Mutations in a nanobody designed against a hemerythrin-like protein

The starting design is a 114-residue nanobody (VHH) modelled against the helices of a hemerythrin-like domain-containing protein from Peptoclostridium. All structures and binding outcomes here come from computation, not experiment.

Target sequence: MLIWKDSYSVGVEAIDKQHKVLFEIGNDIASAMKSDKDDKYDDIMYMLEELIDYTEYHFSFEEEMLEKNGLPLSDKHLEQHRFFIDKLTEKKSDEIDESQGETLNELFGFVTDWIVTHILSTDKEYQAPLNGKGVF

Starting nanobody: QVQLVETGGGLVQPGGSLRLSCTASGFSLSDYLMTWYRQAPGKQRELVAVISRRGRFINYTDSVRGRFTISRDNTKNMVYLQMNSLKPEDTAVYYCNVIRLKSWGQGTQVTVSS

A model of the two together, with the target as the first chain:
Amino acid sequence: MLIWKDSYSVGVEAIDKQHKVLFEIGNDIASAMKSDKDDKYDDIMYMLEELIDYTEYHFSFEEEMLEKNGLPLSDKHLEQHRFFIDKLTEKKSDEIDESQGETLNELFGFVTDWIVTHILSTDKEYQAPLNGKGVF
Amino acid sequence: QVQLVETGGGLVQPGGSLRLSCTASGFSLSDYLMTWYRQAPGKQRELVAVISRRGRFINYTDSVRGRFTISRDNTKNMVYLQMNSLKPEDTAVYYCNVIRLKSWGQGTQVTVSS
């Protein structure tokens, strides 16, 4: 379960809203994984599609905002974004089902750890520079 | 080969409406999030609207929220932008885009002038 804390804010309203949506999708997946429904894995794979799409939008939004303000991400940072999207897309295409429940738990752990780590280390670095450019 | 073709642009008076269409060929839209961008003369390209592959996530830039509606028809391999209450500030070339494929169409001109 991902719980939003005010300390996660990066001081930019549009980015904070998008981070909260990522948490919401992650929590929906966690709730679906606890379900006893027979079709829960289909629901979870659908939610992973939405997570991939939203994450792709979020990274593109971040990259564009920073670039337009003269603060483009480093090549290493851009590769981290691409790696995460590629990893999610690869795991989704492997067609996880109920016989692969342990693999799904590991993927979800990877996703949640990556999202929180990205917020706390990478996106935090841009708060002061963006606020200095008048972006809040 | 991946292609996106935008149509539906034109000259319209302020307050008018246009519907843009984007036709995809060479790939299936059903696997991709789709966007509309626009670029006014002398300005950087800006995001206008986004729609997820199943249509559950939709978002707009603030200047068009409440006036523009993005939609998609995956069975026809098309995405649309309905533009209502058009303003001179909406004058631009409009492009559809698939971010993951870095694929752009040629664009369609929208001109809002009295």

Numbering is sequential along each chain rather than by an antibody scheme, and residues are the nanobody's unless assigned to the target. CDR2 supplies much of the starting interface: Arg53 and Arg54 form salt bridges with target Asp53 and Glu49, respectively, while Val50, Phe57 and Asn59 meet target Tyr57. Leu33 in CDR1 lies against target Asp53, Arg100 in CDR3 pairs with target Glu56, and the framework reaches target Lys68.

1. When Arg56Ile and Arg100Ser are introduced into the starting design, predicted binding is essentially unchanged. In CDR2, Arg56 only grazes target Tyr46 and Glu50, whereas isoleucine rests against the latter. Ser100 gives up the salt bridge and backbone hydrogen bond to target Glu56. The effects may be small or may cancel, and the starting design stays.

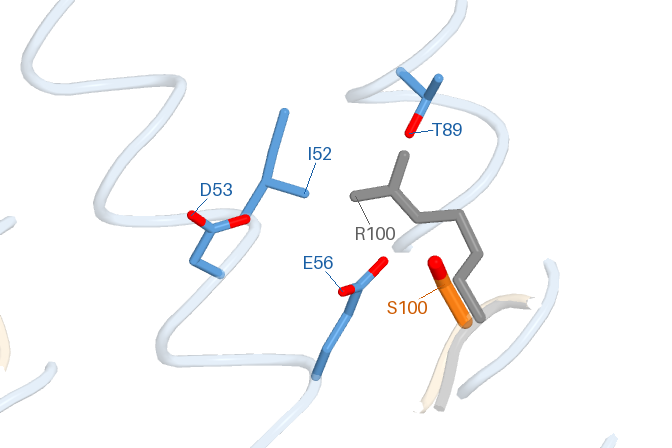
Arg100Ser near target Asp53 and Glu56, with the old side chain gray, the new one orange and target residues blue. Dashes in these pictures mark polar contacts in a single prediction; only those that persist from model to model count as bonds in the text.

2. Ser52Asn with Ile99Met is predicted to be affinity-reducing. Position 52 in CDR2 still touches target Asp53, and Met99 in CDR3 adds target Glu56 to the existing contact with target Ser60. These contacts do not explain the decline.

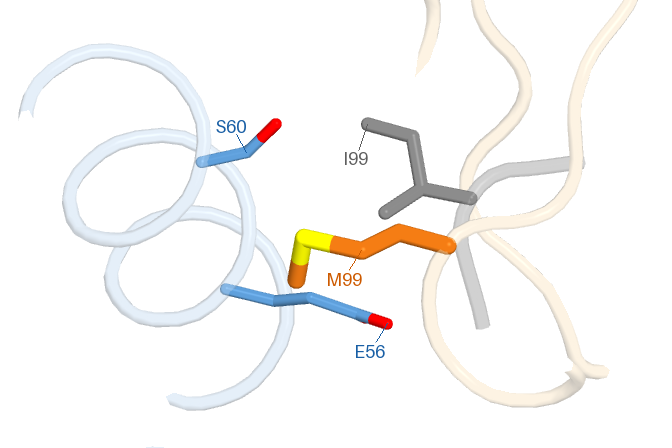
Ile99Met beside target Glu56 and Ser60.

3. With Val50Leu in place, modelled binding falls. Valine sits against target Tyr57, but the mutant cannot be placed reliably on the target. Leucine branches one carbon further out, a shape that may fit poorly beside the ring.

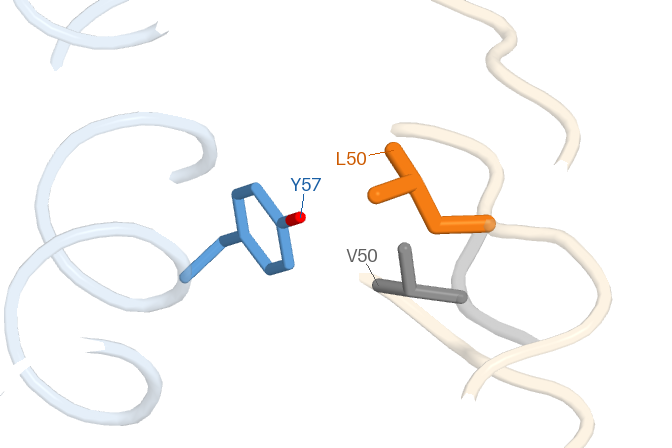
Val50Leu beside target Tyr57.

4. When Arg53Lys and Arg54Leu are introduced, predicted binding is greatly weakened. The arginines pair with target Asp53 and Glu49, and no dependable pose remains without them. Lysine keeps the charge and leucine removes it, but their effects cannot be separated here.

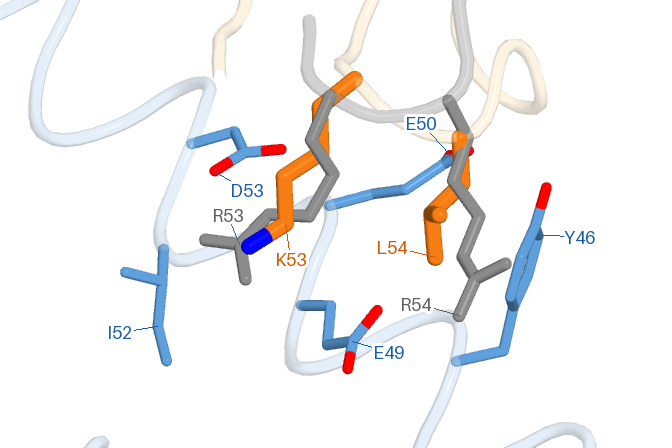
Arg53Lys and Arg54Leu near target Tyr46, Glu49 and Asp53.

5. Arg53Leu with Asn59Leu is predicted to be strongly affinity-reducing. Leucines can supply neither the salt bridge to target Asp53 nor the side-chain hydrogen bond to target Tyr57. Either loss could contribute to the lack of a credible complex.

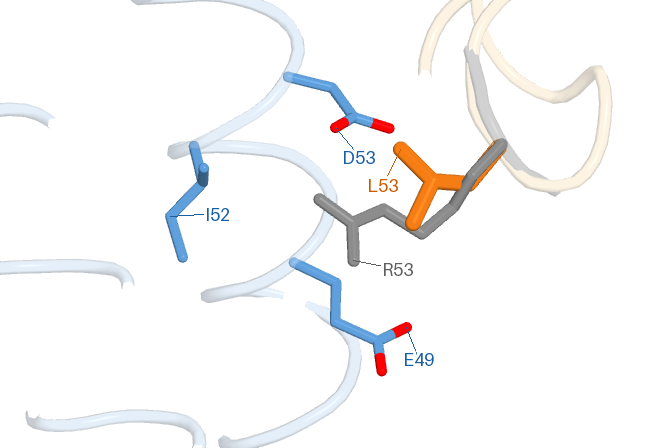
Arg53Leu near target Glu49 and Asp53, with the mutant laid onto the earlier pose.

6. With Arg53Glu and Arg56Lys in place, computed binding rises, and this mutant becomes the best design so far. The nanobody shifts, and Lys56 forms a salt bridge with target Asp28 where arginine made only glancing contacts elsewhere. Glu53 loses the bridge to target Asp53 and lies against both it and target Glu50, despite their like charge. Meanwhile, CDR1 gains backbone hydrogen bonds from Ser30 to target Tyr46 and from Leu33 to target Asp53, and Leu33 reaches target Tyr54. The new seating plausibly outweighs the repulsion, though neither mutation can be credited alone.

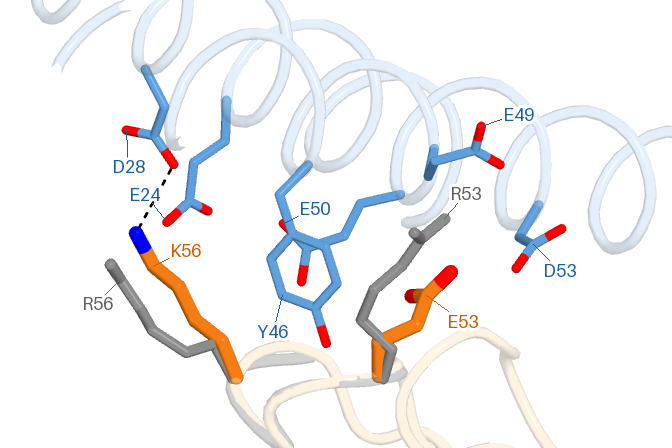
Arg53Glu and Arg56Lys near target Asp28, Glu50 and Asp53, with the old binder laid onto the new pose.

7. When Tyr32Asn and Leu33Phe enter the best design so far, predicted binding is sharply weakened and the pose becomes uncertain. In CDR1, Tyr32 only brushes target Asp53, but Leu33 nestles against target Asp53, Tyr54 and Tyr57. A ring may crowd that site, although Tyr32Asn could also contribute.

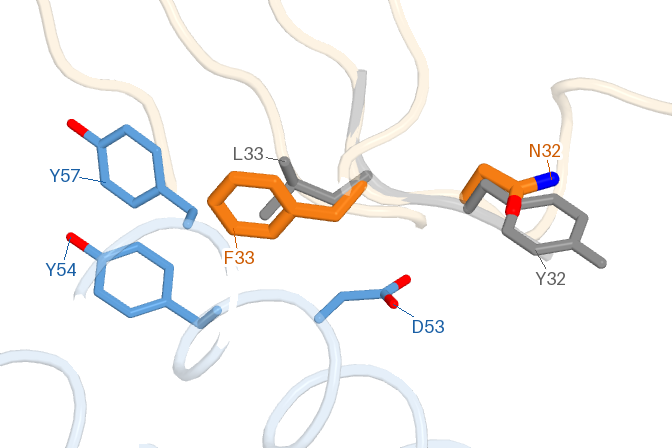
Leu33Phe and Tyr32Asn near target Asp53, Tyr54 and Tyr57, with the mutant laid onto the earlier pose.

8. Asn59Val is predicted to be strongly affinity-reducing. Valine lies more closely against target Tyr57 than asparagine now does, but the recently gained CDR1 contacts vanish and Glu53 approaches another acid, target Glu49. A local hydrophobic contact apparently comes at the expense of the overall fit.

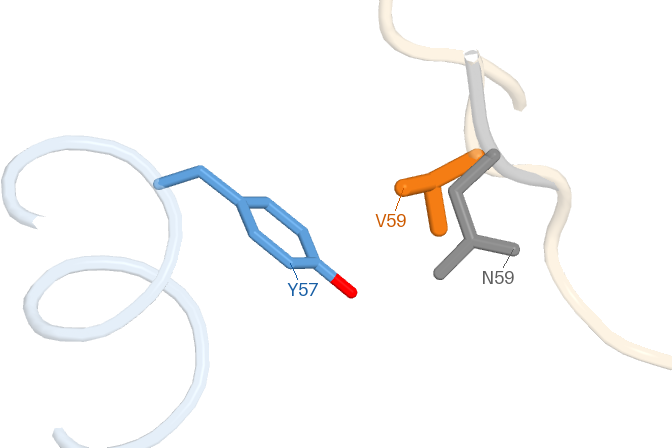
Asn59Val beside target Tyr57, with the old binder laid onto the new pose.

9. With Ser52Gly in place, modelled binding falls steeply and no reliable pose emerges. Serine hardly touches target Glu50, so lost contact is an unlikely explanation. Glycine may instead make CDR2 too flexible.

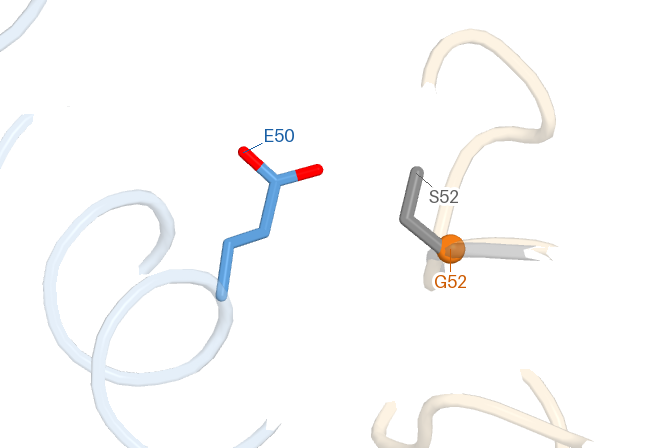
Ser52Gly near target Glu50, with the mutant laid onto the earlier pose.

10. When Arg54Leu is introduced alone, predicted binding is greatly weakened, leaving no dependable pose. Arg54 now lies against target Tyr46 and forms a salt bridge with target Glu50. Leucine is shorter and uncharged, which suggests that this acidic patch needs the long basic side chain.

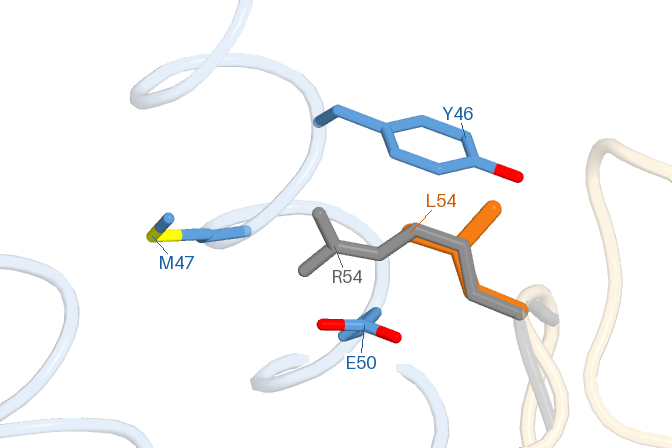
Arg54Leu near target Tyr46 and Glu50, with the mutant laid onto the earlier pose.

11. Arg100Lys is predicted to be strongly affinity-reducing, and the mutant's placement is uncertain. In the shifted pose, Arg100 bridges target Glu49 and Asp53, a job its broad guanidinium group may do better than lysine's single amine. Serine was tolerated here in mutant 1, but with a second mutation and in the original pose.

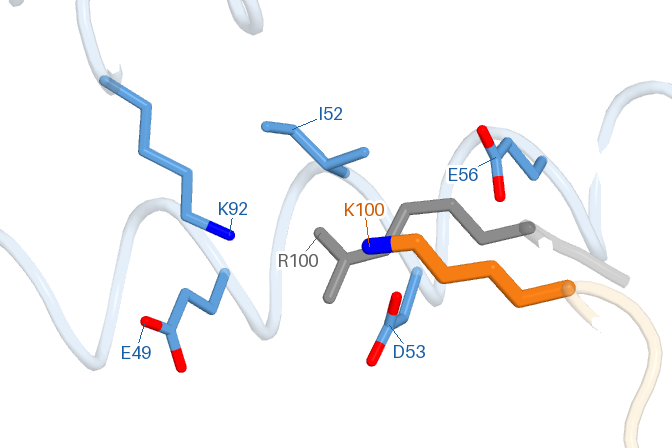
Arg100Lys near target Glu49, Asp53 and Glu56.

12. With Asn59Asp in place, computed binding rises, and the mutation is carried forward. Asparagine makes only marginal contact with target Tyr57, whereas the similarly sized aspartate forms a salt bridge with target Lys17. That pairing probably outweighs the loss of Arg100's contact with target Glu56.

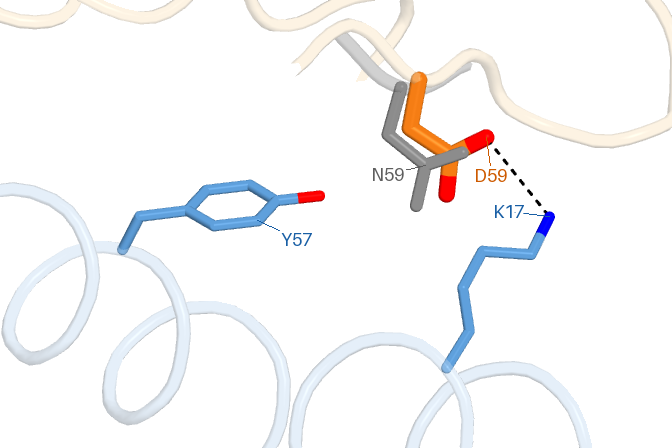
Asn59Asp near target Lys17 and Tyr57.

13. When Leu33Met is introduced, predicted binding is weakened. Methionine keeps the backbone hydrogen bond to target Asp53 and the packing with target Tyr54 and Tyr57, so the contacts do not explain the result. The less flexible leucine may simply fit better.

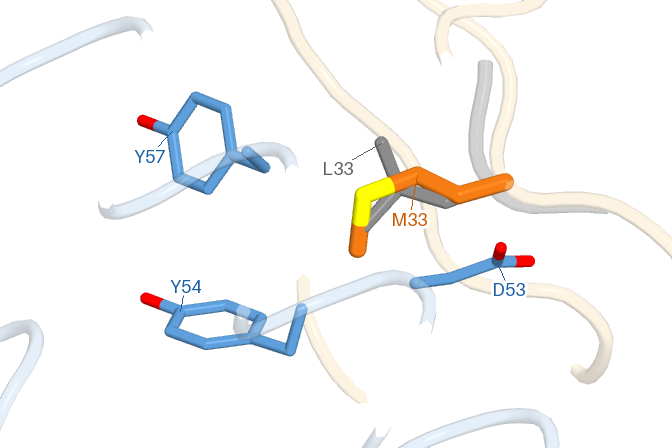
Leu33Met against target Asp53, Tyr54 and Tyr57.

14. Glu53Tyr with Asp59Glu is predicted to be affinity-reducing. Tyr53 removes the like-charge contacts and hydrogen-bonds to the backbone of target Tyr46, but Ser30 loses its bond to that residue. The longer Glu59 abandons target Lys17 for hydrogen bonds with target Tyr54 and Tyr57. The new bonds apparently do not compensate, although either mutation could be responsible.

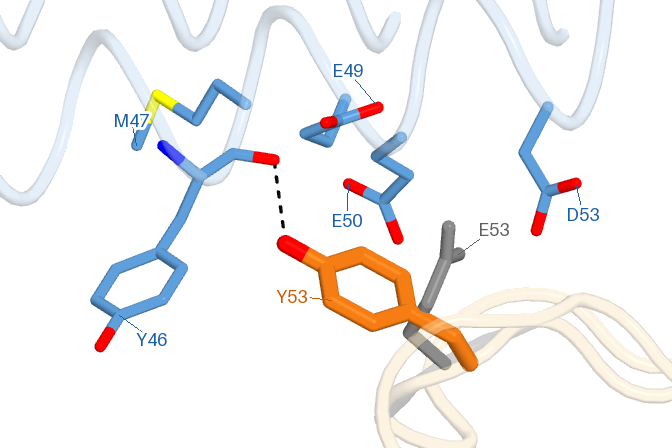
Glu53Tyr near target Tyr46, Glu50 and Asp53.

15. With Val50Asp in place, modelled binding falls. The nanobody adopts a different pose, in which aspartate hydrogen-bonds to target Tyr57 and touches target Phe61. Burying a charge among aromatic rings probably costs more than the bond returns.

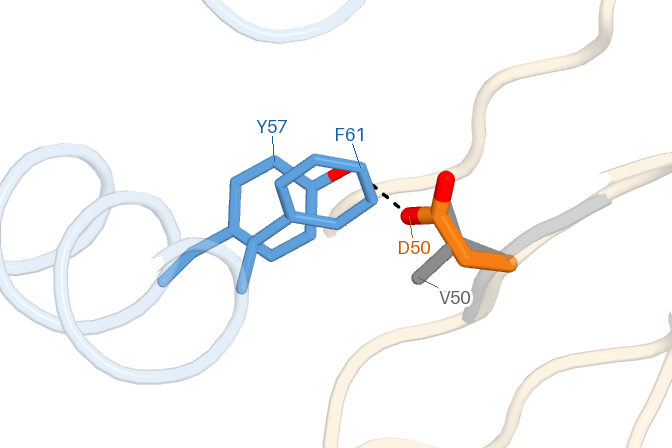
Val50Asp near target Tyr57 and Phe61, with the old binder laid onto the new pose.

16. When Glu53Arg restores the original residue, predicted binding is weakened. The salt bridge to target Asp53 returns, but arginine also approaches the like-charged target Lys92, and the pose shifts. The CDR1 contacts gained in mutant 6 disappear as framework hydrogen bonds form. This single reversal suggests that Glu53 helps by favoring the better seating.

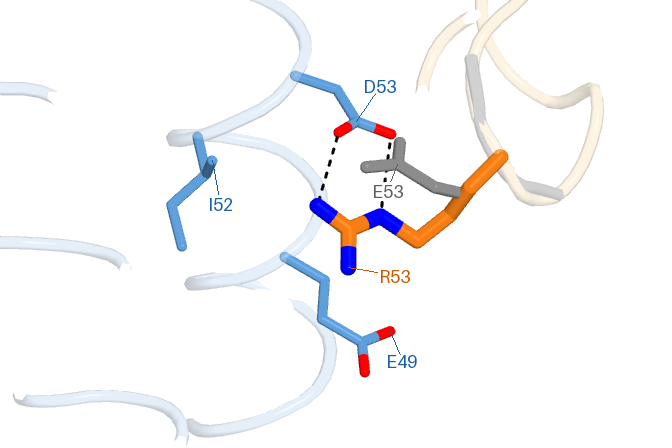
Glu53Arg near target Glu49 and Asp53, with the old binder laid onto the new pose.

17. Leu33Tyr is predicted to be strongly affinity-reducing, with no credible complex. As with phenylalanine in mutant 7, a ring may be too bulky for the space leucine fills between target Asp53, Tyr54 and Tyr57.

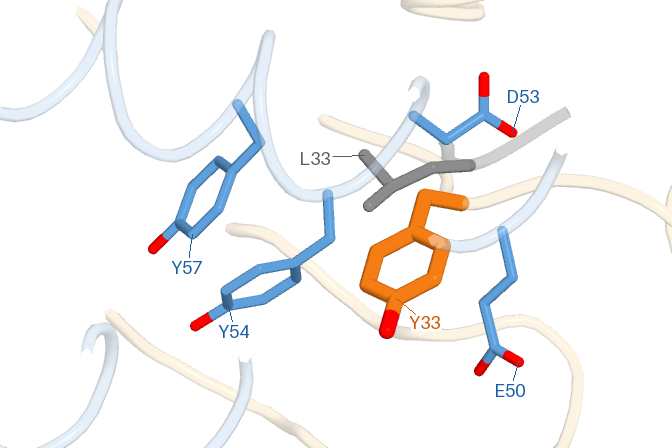
Leu33Tyr near target Asp53, Tyr54 and Tyr57.

18. With Val50Met in place, computed binding rises, and the mutation is kept. Methionine retains valine's contact with target Tyr57 and extends to target Tyr54, while framework Leu47 gains a backbone hydrogen bond to target Glu64. An unbranched, uncharged chain may follow these rings in a way leucine and aspartate cannot.

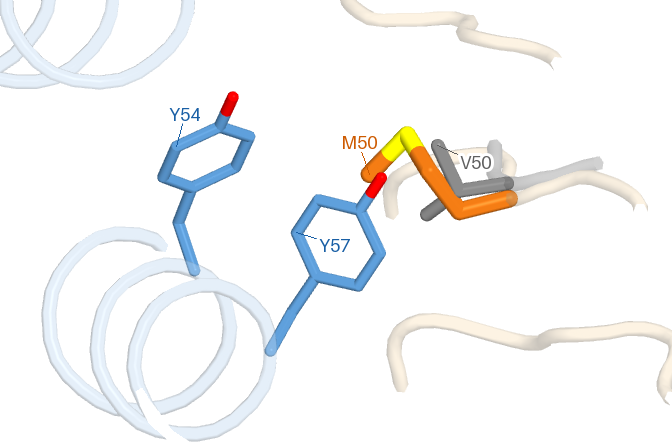
Val50Met against target Tyr54 and Tyr57.

The best design overall carries Val50Met, Arg53Glu, Arg56Lys and Asn59Asp. It is predicted to bind far better than the starting design, with a confidently modelled interface.

Final nanobody: QVQLVETGGGLVQPGGSLRLSCTASGFSLSDYLMTWYRQAPGKQRELVAMISERGKFIDYTDSVRGRFTISRDNTKNMVYLQMNSLKPEDTAVYYCNVIRLKSWGQGTQVTVSS

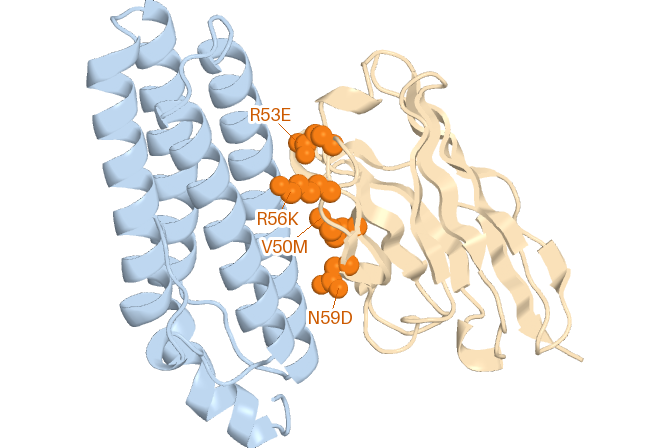
The final complex, with the target pale blue, the nanobody pale orange and side chains that differ from the start as orange spheres.

Against this target, the predictions favor an aliphatic center surrounded by matched charges. Leu33 and Met50 cover target Tyr54 and Tyr57, supported by Leu47 on target Tyr57 and Phe61 and by Phe57 on target Val21 and Ile25. Around them, the models favor arginine at 54 for target Glu50, arginine at 100 for target Glu49 and Asp53, and a short acid at 59 for target Lys17. Lys56 pairs with target Glu24 and Asp28, though it is never tested alone. Glutamate is preferred to arginine at 53 despite its acidic neighbors, apparently because it preserves CDR1's backbone hydrogen bonds.

The predictions disfavor rings or methionine at 33, leucine or aspartate at 50, glycine at 52, leucine at 54, valine at 59 and lysine at 100. More generally, they disfavor a new local contact that unseats CDR1.